Mutating an antibody Fv against a DUF1364 domain-containing protein

The target is a DUF1364 domain-containing protein, possibly just one domain of it: MIKSVKIRESARNEACSLRVHPQCQDGETVVFCHLQSNYRGMGFKSPDLFGVYGCNWCHSWLDSGKVDMHDQMRALQETQMKLYEKELIQVK

The starting Fv, with its heavy (H:) and light (L:) chains each numbered sequentially: VH: EVQLLESGGGLVQPGGSLRLSCAASGFILSDYPMSWVRQAPGKGLEWVSAITVYRGSAYYADSVKGRFTISRDNSKNTLYLQMNSLRAEDTAVYYCVKKLSPAGESSSSNPQSWGRGTTVTVSS VL: QSVLTQPPSVSEAPGQRVTIACSGSSSNNGRVYVSWYQQLPGKAPTLLIYYNKKRPSGVSDRFSGSKSGTSASLAISGLQSEDEADYYCAASYLTQPLPVFGGGTKVTVL

Structure prediction before any mutation:
């Protein structure tokens, strides 16, 4: 299971990558939100590579199943590019 | 710099229609949630409508649902509010609102921008 | 469907402190953020406070917000004649797409 405190904390004061809620807001409430994945076992969260930056508004809708898979995929791509730019993930 | 300029207001009879425009500059409008807020003369503020990024899902106050339609034209970087079946109580100044600050800015940046408003008067 | 209640007006002398209450009725489990707006005469509203107590860049620290339970307040210290305006609270519930405004409070500098 891939876990990184630095990845999860990298969301602090970032832009919300989901941007699906009409009250979506960058900054203070943005956290690292895990997406569903095929690596989710009984009671486990997805690896820290399968998460997105989400504000409290968008995170609430993600958890309620209101965010469609196209928006989740886009947000994942945006978040992973930011993680790469921050050198929190690398290609060897 | 972010700027929002509303237009299209005017005098119209009850039952009539108007389309408001909000020309955006300094940002790509379709990347942000956008809203319309109105204020009747001598009255308070009301959130009227909002549109989300990407899918463009639209939300409306109960007072306007079924009569107003929010939309955007990405090629013109412009937000619209189509107002049909207008009533006297729709008389107001209408403001265009952008909610998000630019990516990567601190939480102390400006999280909202408002236009100057455009006036709609619905009168016999 | 929440109703936000503000006093219609408050008055205070220059240099003094005024407090504006914003009270909610029953709300969704308390998952809400309160914002405050200033509207000078003849002008568009401007954001003073968001996330209950956060000030945007350029807003004076004479303005402060607080929230306790379903009640929020805006305080203006060192009251100046330029502070004469209407002030609105707004509640942004996480589960709802649109915020709700309070009725507004007119501040008069005596």
């Amino acid at each position: 299971m891939i876990k990184s405190v630095k990845i999860r904390e990298s969301a602090r004061n970032e832009a919300c990558s989901l941007r699906v809620h009409p009250q979506c807001q960058d900054g203070e409430t943005v956290v690292f939100c895990h997406l569903q994945s095929n690596y989710r076992g009984m009671g486990f969260k997805s690896p820290d590579l399968f998460g997105v930056y989400g504000c409290n508004w968008c995170h609430s809708w993600l958890d309620s199943g209101k965010v469609d898979m196209h928006d989740q995929m886009r947000a994942l791509q945006e978040t992973q590019m930011k993680l790469y730019e921050k050198e929190l993930i690398q290609v060897k | 710099e972010v700027q929002l300029l509303e237009s299209g207001g005017g005098l119209v009879q009850p039952g009539g229609s108007l389309r408001l425009s909000c020309a955006a500059s300094g940002f790509i409008l379709s990347d942000y949630p956008m809203s319309w807020v109105r204020q009747a003369p001598g009255k308070g503020l009301e959130w009227v409508s909002a549109i989300t990024v990407y899918r463009g899902s639209a939300y409306y106050a109960d007072s306007v649902k079924g009569r107003f339609t929010i939309s955007r034209d990405n090629s013109k970087n412009t937000l619209y509010l189509q107002m049909n079946s207008l009533r006297a109580e729709d008389t107001a100044v209408y403001y265009c609102v952008k909610k998000l600050s630019p990516a990567g800015e601190s939480s102390s940046s400006n999280p909202q921008s408002w236009g100057r408003g455009t006036t709609v008067t619905v009168s016999s | 469907q929440s109703v936000l209640t503000q006093p219609p007006s408050v008055s205070e002398a220059p240099g003094q402190r005024v407090t504006i209450a914003c009270s909610g009725s029953s709300s969704n489990n308390g998952r809400v953020y309160v914002s405050w707006y200033q509207q000078l005469p003849g002008k568009a509203p401007t954001l003073l406070i968001y996330y209950n107590k956060k000030r945007p860049s350029g807003v004076s620290d004479r303005f402060s917000g607080s929230k306790s339970g379903t009640s929020a307040s805006l305080a203006i210290s060192g009251l100046q004649s330029e502070d004469e305006a209407d002030y609105y609270c707004a509640a942004s519930y996480l589960t709802q797409p649109l915020p709700v405004f309070g009725g507004g409070t007119k501040v008069t500098v005596l």

All structures and binding effects described here were predicted by computer, and none was measured.

Round 1 tried L:L94V in CDR-L3, and it came out ahead in the prediction. Leucine had packed against target Asn56 and Trp57, with backbone hydrogen bonds to His21 and Trp61. Valine kept the packing and the His21 bond and added contact with Ser60, while neighbouring L:Thr95 took over the bond to Trp61. Farther off, L:Lys54 gained a salt bridge with target Glu28. The shorter side chain may have let the loop settle more comfortably. This variant became the baseline.

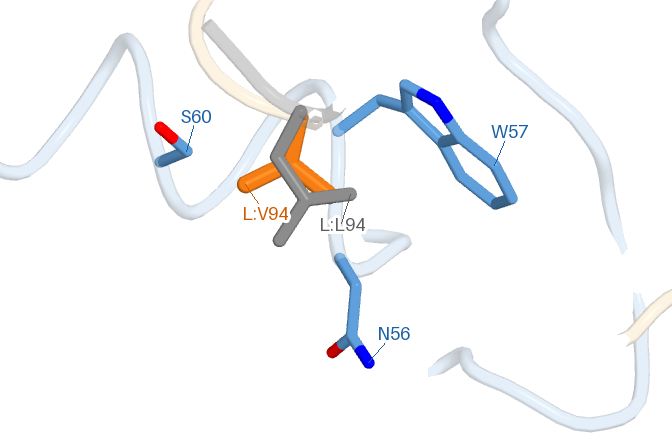
L:L94V near target Asn56, Trp57 and Ser60, with the old side chain gray, the new one orange and the target's residues blue. Dashes in these pictures mark polar contacts in a single prediction; the description keeps to bonds found in a majority of the models.

Round 2 combined H:Y54F, L:Y33T and L:P97G, and computed binding went down sharply. In CDR-H2, phenylalanine kept the tyrosine's contact with target Arg74 but lost Arg19. In CDR-L1, L:Tyr33 had lain against target Thr29 and Trp57 and hydrogen bonded to Asn56, whereas threonine only grazed Trp57. Glycine gave up the proline's packing on target Pro22 and Trp61. Removing those light-chain rings probably cost useful surface, though no single mutation can be blamed.

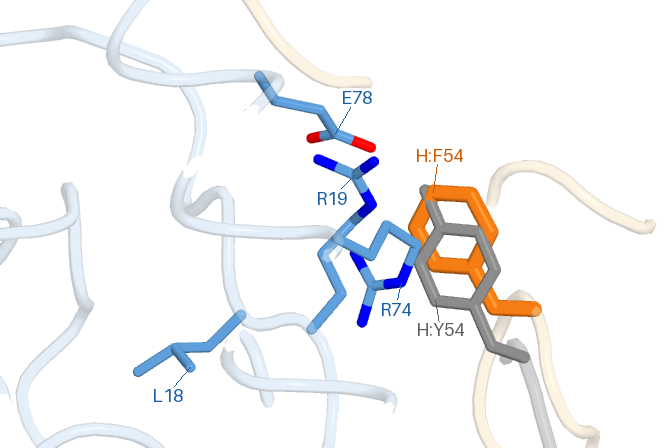
H:Y54F with target Leu18, Arg19, Arg74 and Glu78.

In round 3, H:S101K in CDR-H3 was predicted to be tolerated, with no real change. Serine had only brushed target Asp26, and lysine packed against it. The charges were complementary, but no salt bridge appeared, which may be why the extra contact bought nothing. The baseline kept serine.

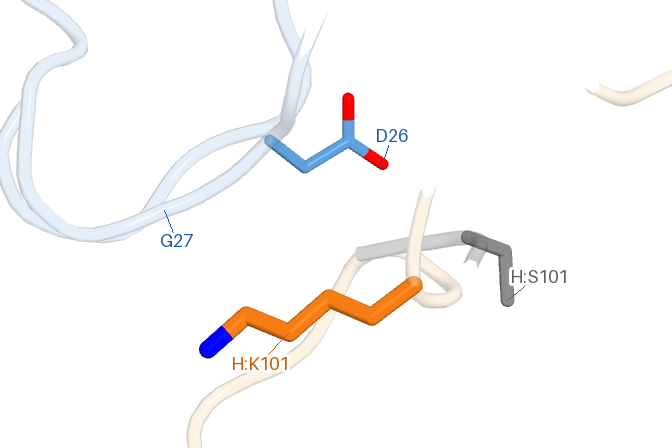
H:S101K beside target Asp26 and Gly27.

H:Y54W, in round 4, finished level with the baseline by the score. Tryptophan rested on target Arg74 as tyrosine had, but dropped the contact with Arg19. Aromatic rings sit well against arginine, and either ring apparently served here. Tyrosine stayed.

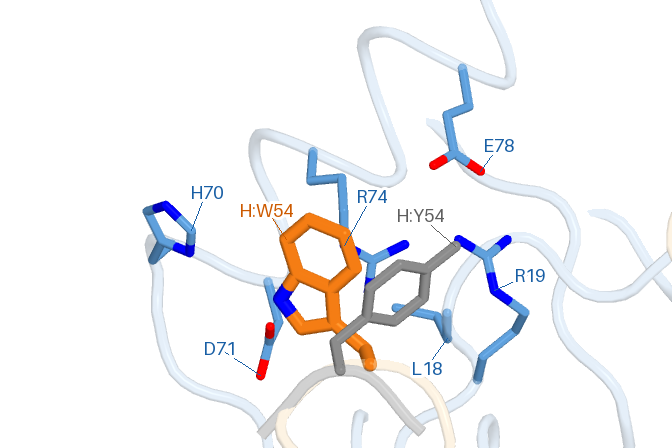
H:Y54W among target Leu18, Arg19, His70, Asp71, Arg74 and Glu78.

With H:R55Y in round 5, the modelled interaction got weaker. This CDR-H2 arginine had formed salt bridges with target Asp68 and Asp71. Tyrosine still leaned on Asp71 but could not pair with either carboxylate as a cation does, so the acidic patch seemed to need charge more than bulk. The mutation was dropped.

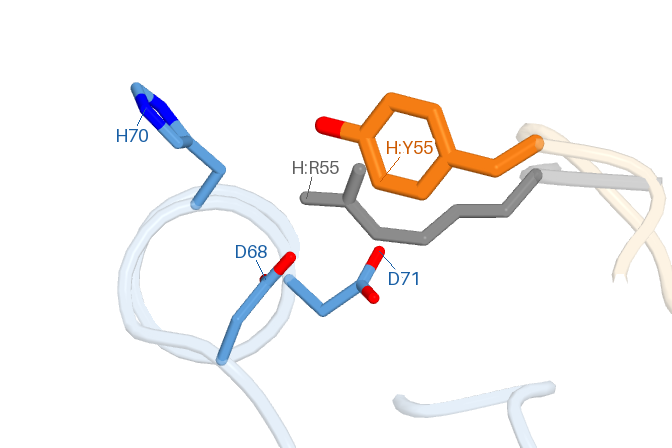
H:R55Y facing target Asp68, His70 and Asp71.

Round 6 brought together H:V53A, L:Y51M and L:S92T, and the result was far inferior by the score. Alanine, like valine, hardly reached target Arg19. In CDR-L2, L:Tyr51 had covered target Gln25, Glu28, Thr29 and Trp57, and methionine held only the last two. L:Thr92 picked up packing on target Gln23 but lost the serine's hydrogen bond to Trp57, and L:Thr95 let go of Trp61. The light-chain losses were plausible causes, though none was isolated.

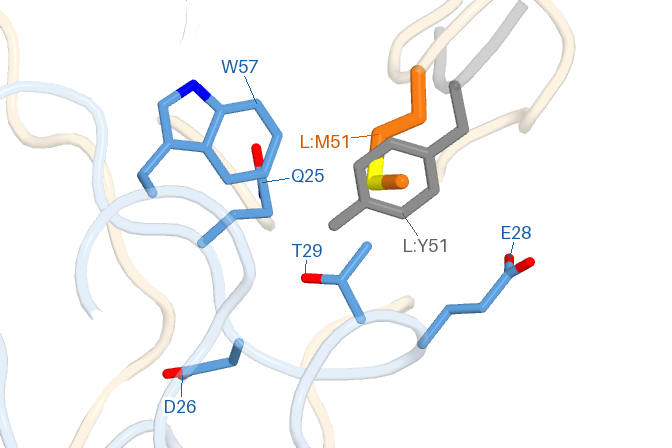
L:Y51M with target Gln25, Asp26, Glu28, Thr29 and Trp57.

Round 7 tested L:P99L in CDR-L3, which was predicted to be severely damaging. Proline had packed on target Gln23, while leucine found no stable contact, and the Fv moved on the target. H:Asp31 and H:Tyr32 reached target Arg19 and H:Lys99 paired with Asp26, but H:Arg55 lost its salt bridge with Asp71 and H:Lys99 its hydrogen bond to Gln23. Proline's rigid backbone may have helped hold the original arrangement. The round 1 design remained the baseline.

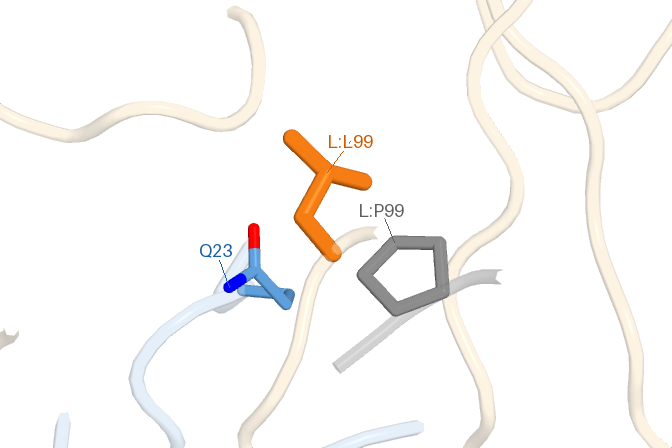
L:P99L next to target Gln23.

Round 8 applied H:V53G, H:G104S and L:P99L together, and computed binding went up. In CDR-H2, glycine traded valine's faint contact with target Arg19 for faint ones with Val20 and Asp71. In CDR-H3, H:Ser104 packed on target Asp26, where glycine had only skimmed Asn13. L:Leu99 made just a glancing contact with target Gln23. The Fv repositioned, giving H:Asp31 a backbone hydrogen bond to target Arg19 and a salt bridge with Arg74, while H:Tyr54 left Arg74 and H:Arg55 lost Asp71.

Since L:P99L had done badly alone, one or both heavy-chain mutations evidently changed its context, perhaps by letting the heavy chain sit closer. All three were carried into the new baseline.

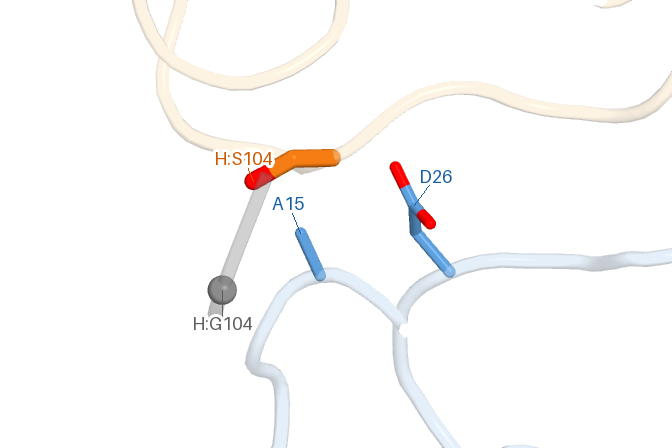
H:G104S near target Ala15 and Asp26, with the old binder laid onto the new pose.

Round 9 made L:V94M, L:L98S and L:L99E, all in CDR-L3, and fell far behind in the prediction. In the baseline, L:Val94 no longer had a lasting target contact, and the two leucines only skirted the target's Pro22 and Gln23 region. The variant could not be placed reliably, so its contacts offered no explanation. Swapping leucines for polar residues might have disturbed the loop, but that is a guess.

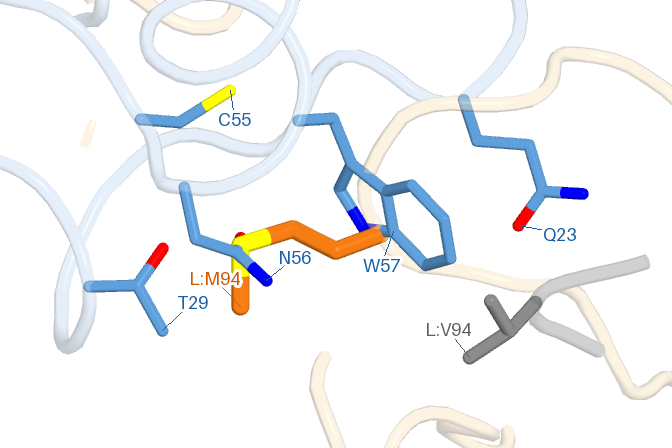
L:V94M laid onto the earlier design's pose, with target Gln23, Thr29, Cys55, Asn56 and Trp57.

For round 10 the mutations were H:D31S, H:G53I and L:Y51F, and the modelled interaction got much weaker. In CDR-H1, serine kept the backbone bond to target Arg19 but lost the aspartate's salt bridge with Arg74. Isoleucine packed on Arg19 as the Fv shifted, while H:Tyr32 and H:Pro33 came off it and H:Thr52 lost its hydrogen bond to the target Val20 backbone. L:Phe51 kept target Thr29 and gained Trp57, but gave up Gln25, Asp26 and Glu28. Any of the three could have contributed.

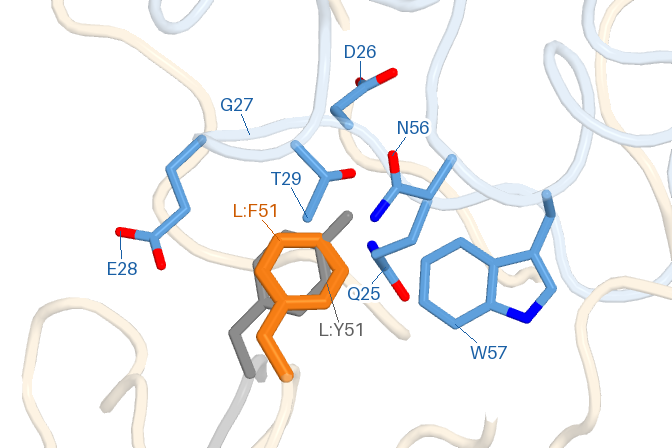
L:Y51F with the target's Gln25 to Thr29 stretch, Asn56 and Trp57.

H:R55H, tried in round 11, was inferior by the score. Histidine preserved arginine's packing on target Asp68 but not the salt bridge. Being shorter and mostly uncharged at neutral pH, it probably suffered from the same missing charge as tyrosine had. Arginine was retained.

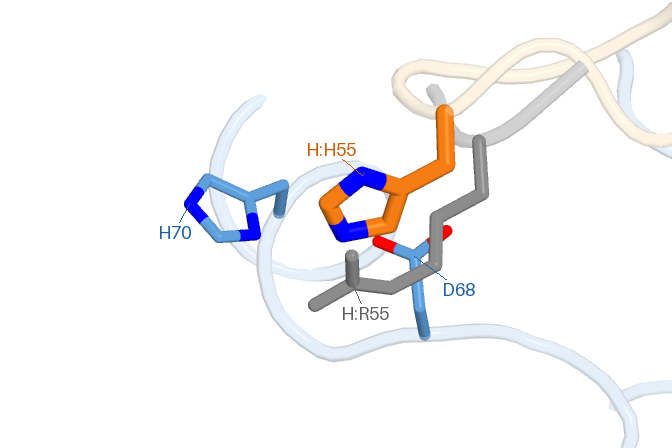
H:R55H beside target Asp68 and His70.

Round 12 introduced H:N110R in CDR-H3, and computed binding held about steady. Asparagine had lightly touched target Ala15, Cys16, Arg19 and Asp26, while arginine had no persistent partner. The Fv shifted, losing the H:Asp31 salt bridge with target Arg74 but gaining contacts from H:Ala50 to Pro22, H:Lys99 to Gln23 and H:Leu100 to Arg19. These changes may have roughly cancelled, and the baseline stood.

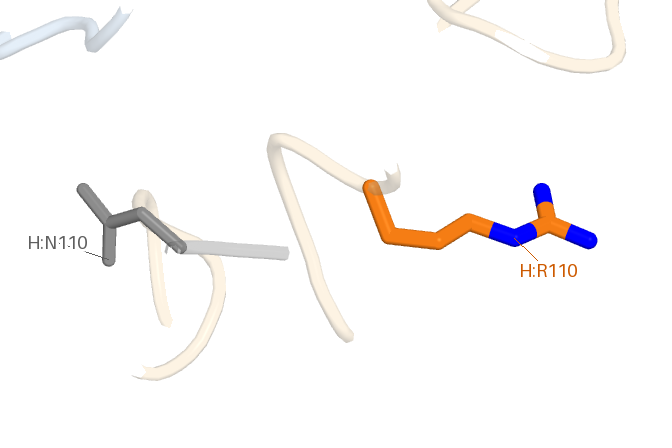
H:N110R, with the old binder laid onto the new pose and no target residue close enough to draw.

In round 13, H:G53Q was predicted to be highly damaging. Glycine had sat just within reach of target Val20 and Asp71, and with glutamine no dependable complex emerged. A long side chain likely had no room there in the baseline's orientation, although no new contacts were available to confirm that.

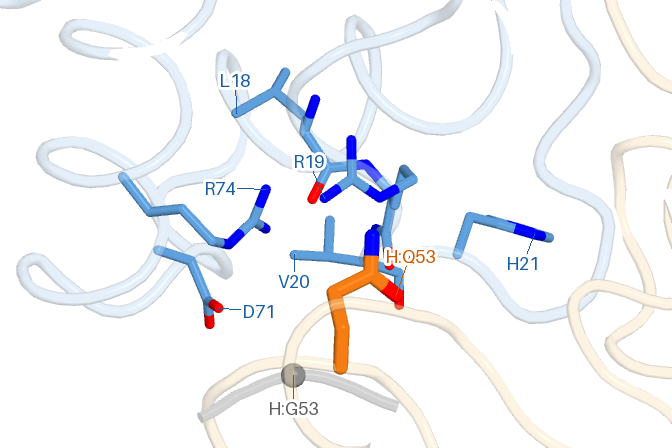
H:G53Q laid onto the earlier design's pose, among target Leu18, Arg19, Val20, His21, Asp71 and Arg74.

Round 14 combined L:Y51S, L:S92H and L:L98Y and came out well behind in the prediction. Serine replaced the tyrosine's broad packing on target Gln25, Asp26, Glu28 and Thr29 with a hydrogen bond to Gln25. L:His92 bonded to target Gln23, which the old serine had only approached, and L:Tyr98 stayed as peripheral as leucine. The new polar bonds may not have repaid the lost ring, but its share of the drop was not separated out.

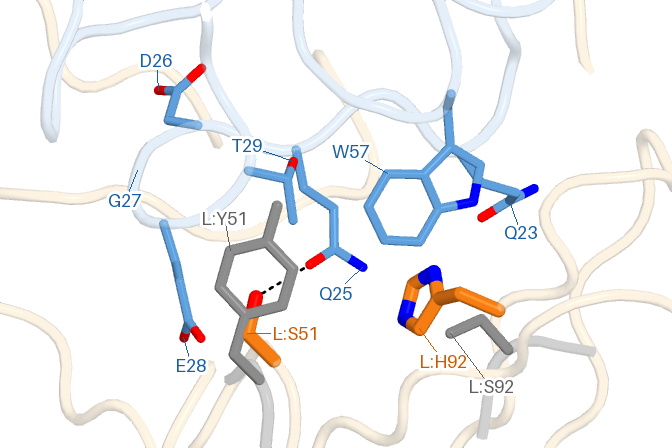
L:Y51S and L:S92H with target Gln23, Gln25, Asp26, Gly27, Glu28, Thr29 and Trp57.

With L:Y33N in round 15, computed binding went down. Tyrosine had only a marginal contact with target Thr29 in this baseline, and asparagine had an equally marginal one with Gln25. The contacts did not account for the drop. The ring may have supported nearby binder loops, and it was kept.

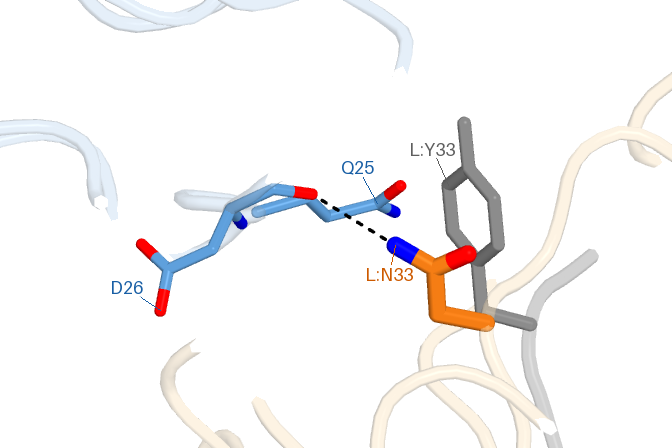
L:Y33N near target Gln25 and Asp26, with the old binder laid onto the new pose.

Round 16 joined H:T52S, H:K99E and H:N110R, and the modelled interaction weakened. In CDR-H2, serine kept threonine's packing and hydrogen bond at target Val20 but lost Pro22. In CDR-H3, H:Lys99 had bonded to the target Cys24 backbone and formed a salt bridge with Asp26, whereas glutamate merely packed on Pro22. H:Arg110 again found no partner, and the Fv moved, parting H:Asp31 from target Arg74. H:N110R had been neutral alone, so suspicion fell on the other two, especially the charge reversal near Asp26.

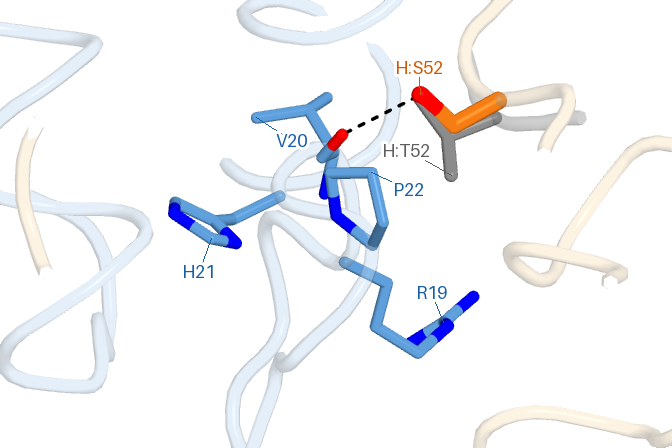
H:T52S with target Arg19, Val20, His21 and Pro22.

Round 17 tried H:G53T, and it proved far inferior by the score. Unlike glycine, threonine packed on target Arg19 and hydrogen bonded to Asp71. However, the Fv shifted, H:Thr52 lost its bond to the target Val20 backbone, and L:Tyr51 came off Glu28. As with isoleucine, a side chain here seemed to make local contacts at the expense of the wider fit.

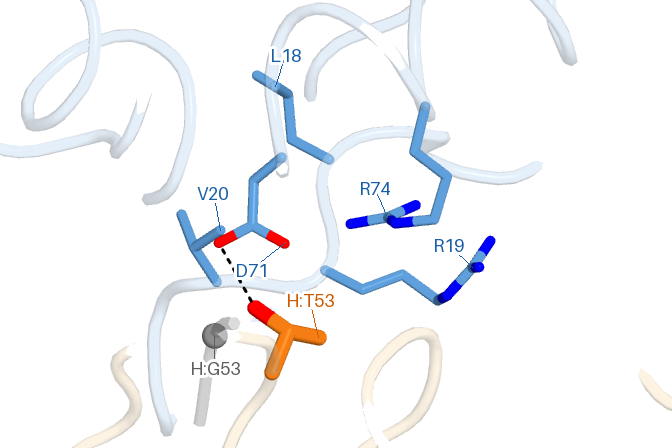
H:G53T among target Leu18, Arg19, Val20, Asp71 and Arg74.

The best design overall was the one from round 8, carrying H:V53G, H:G104S, L:L94V and L:P99L. It was far ahead of the start in the prediction, with moderate confidence in the modelled interface.

Its sequence: VH: EVQLLESGGGLVQPGGSLRLSCAASGFILSDYPMSWVRQAPGKGLEWVSAITGYRGSAYYADSVKGRFTISRDNSKNTLYLQMNSLRAEDTAVYYCVKKLSPASESSSSNPQSWGRGTTVTVSS VL: QSVLTQPPSVSEAPGQRVTIACSGSSSNNGRVYVSWYQQLPGKAPTLLIYYNKKRPSGVSDRFSGSKSGTSASLAISGLQSEDEADYYCAASYVTQPLLVFGGGTKVTVL

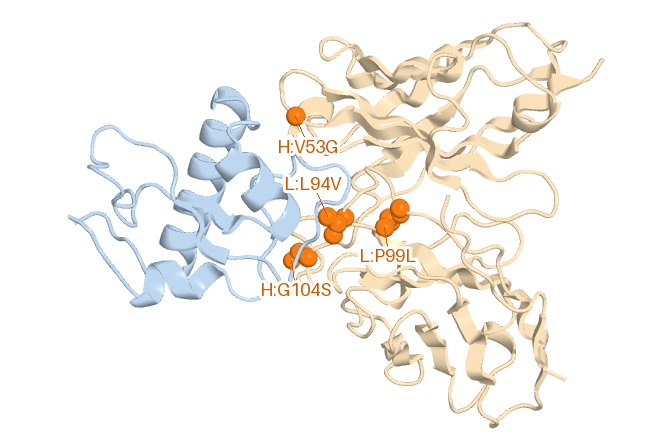
The whole final complex, with the target pale blue, the binder pale orange and side chains that differ from the start as orange spheres.

The predictions favored a binder that lay closely along the target's loop from Arg19 to Thr29. H:Asp31, H:Tyr32 and H:Pro33 met target Arg19, H:Thr52 bonded to the Val20 backbone, and the aromatic H:Trp47 and H:Tyr59 packed on Pro22. H:Lys99, H:Pro102 and H:Ser104 gathered around target Asp26, while L:Tyr51 covered the polar stretch beside it.

The clearest preferences, from single mutations, were for glycine at H:53 in the final pose, positively charged arginine at H:55 opposite target Asp68, and tyrosine over asparagine at L:33. Valine also beat leucine at L:94 in the original pose. Combined mutations hinted, less firmly, at keeping tyrosine at L:51 and lysine at H:99. H:54, H:101 and H:110 each accepted a substitution without benefit.

The predictions argued against adding bulk at H:53, removing the charge at H:55, stripping rings from the light-chain face, and using L:P99L without its accompanying heavy-chain mutations.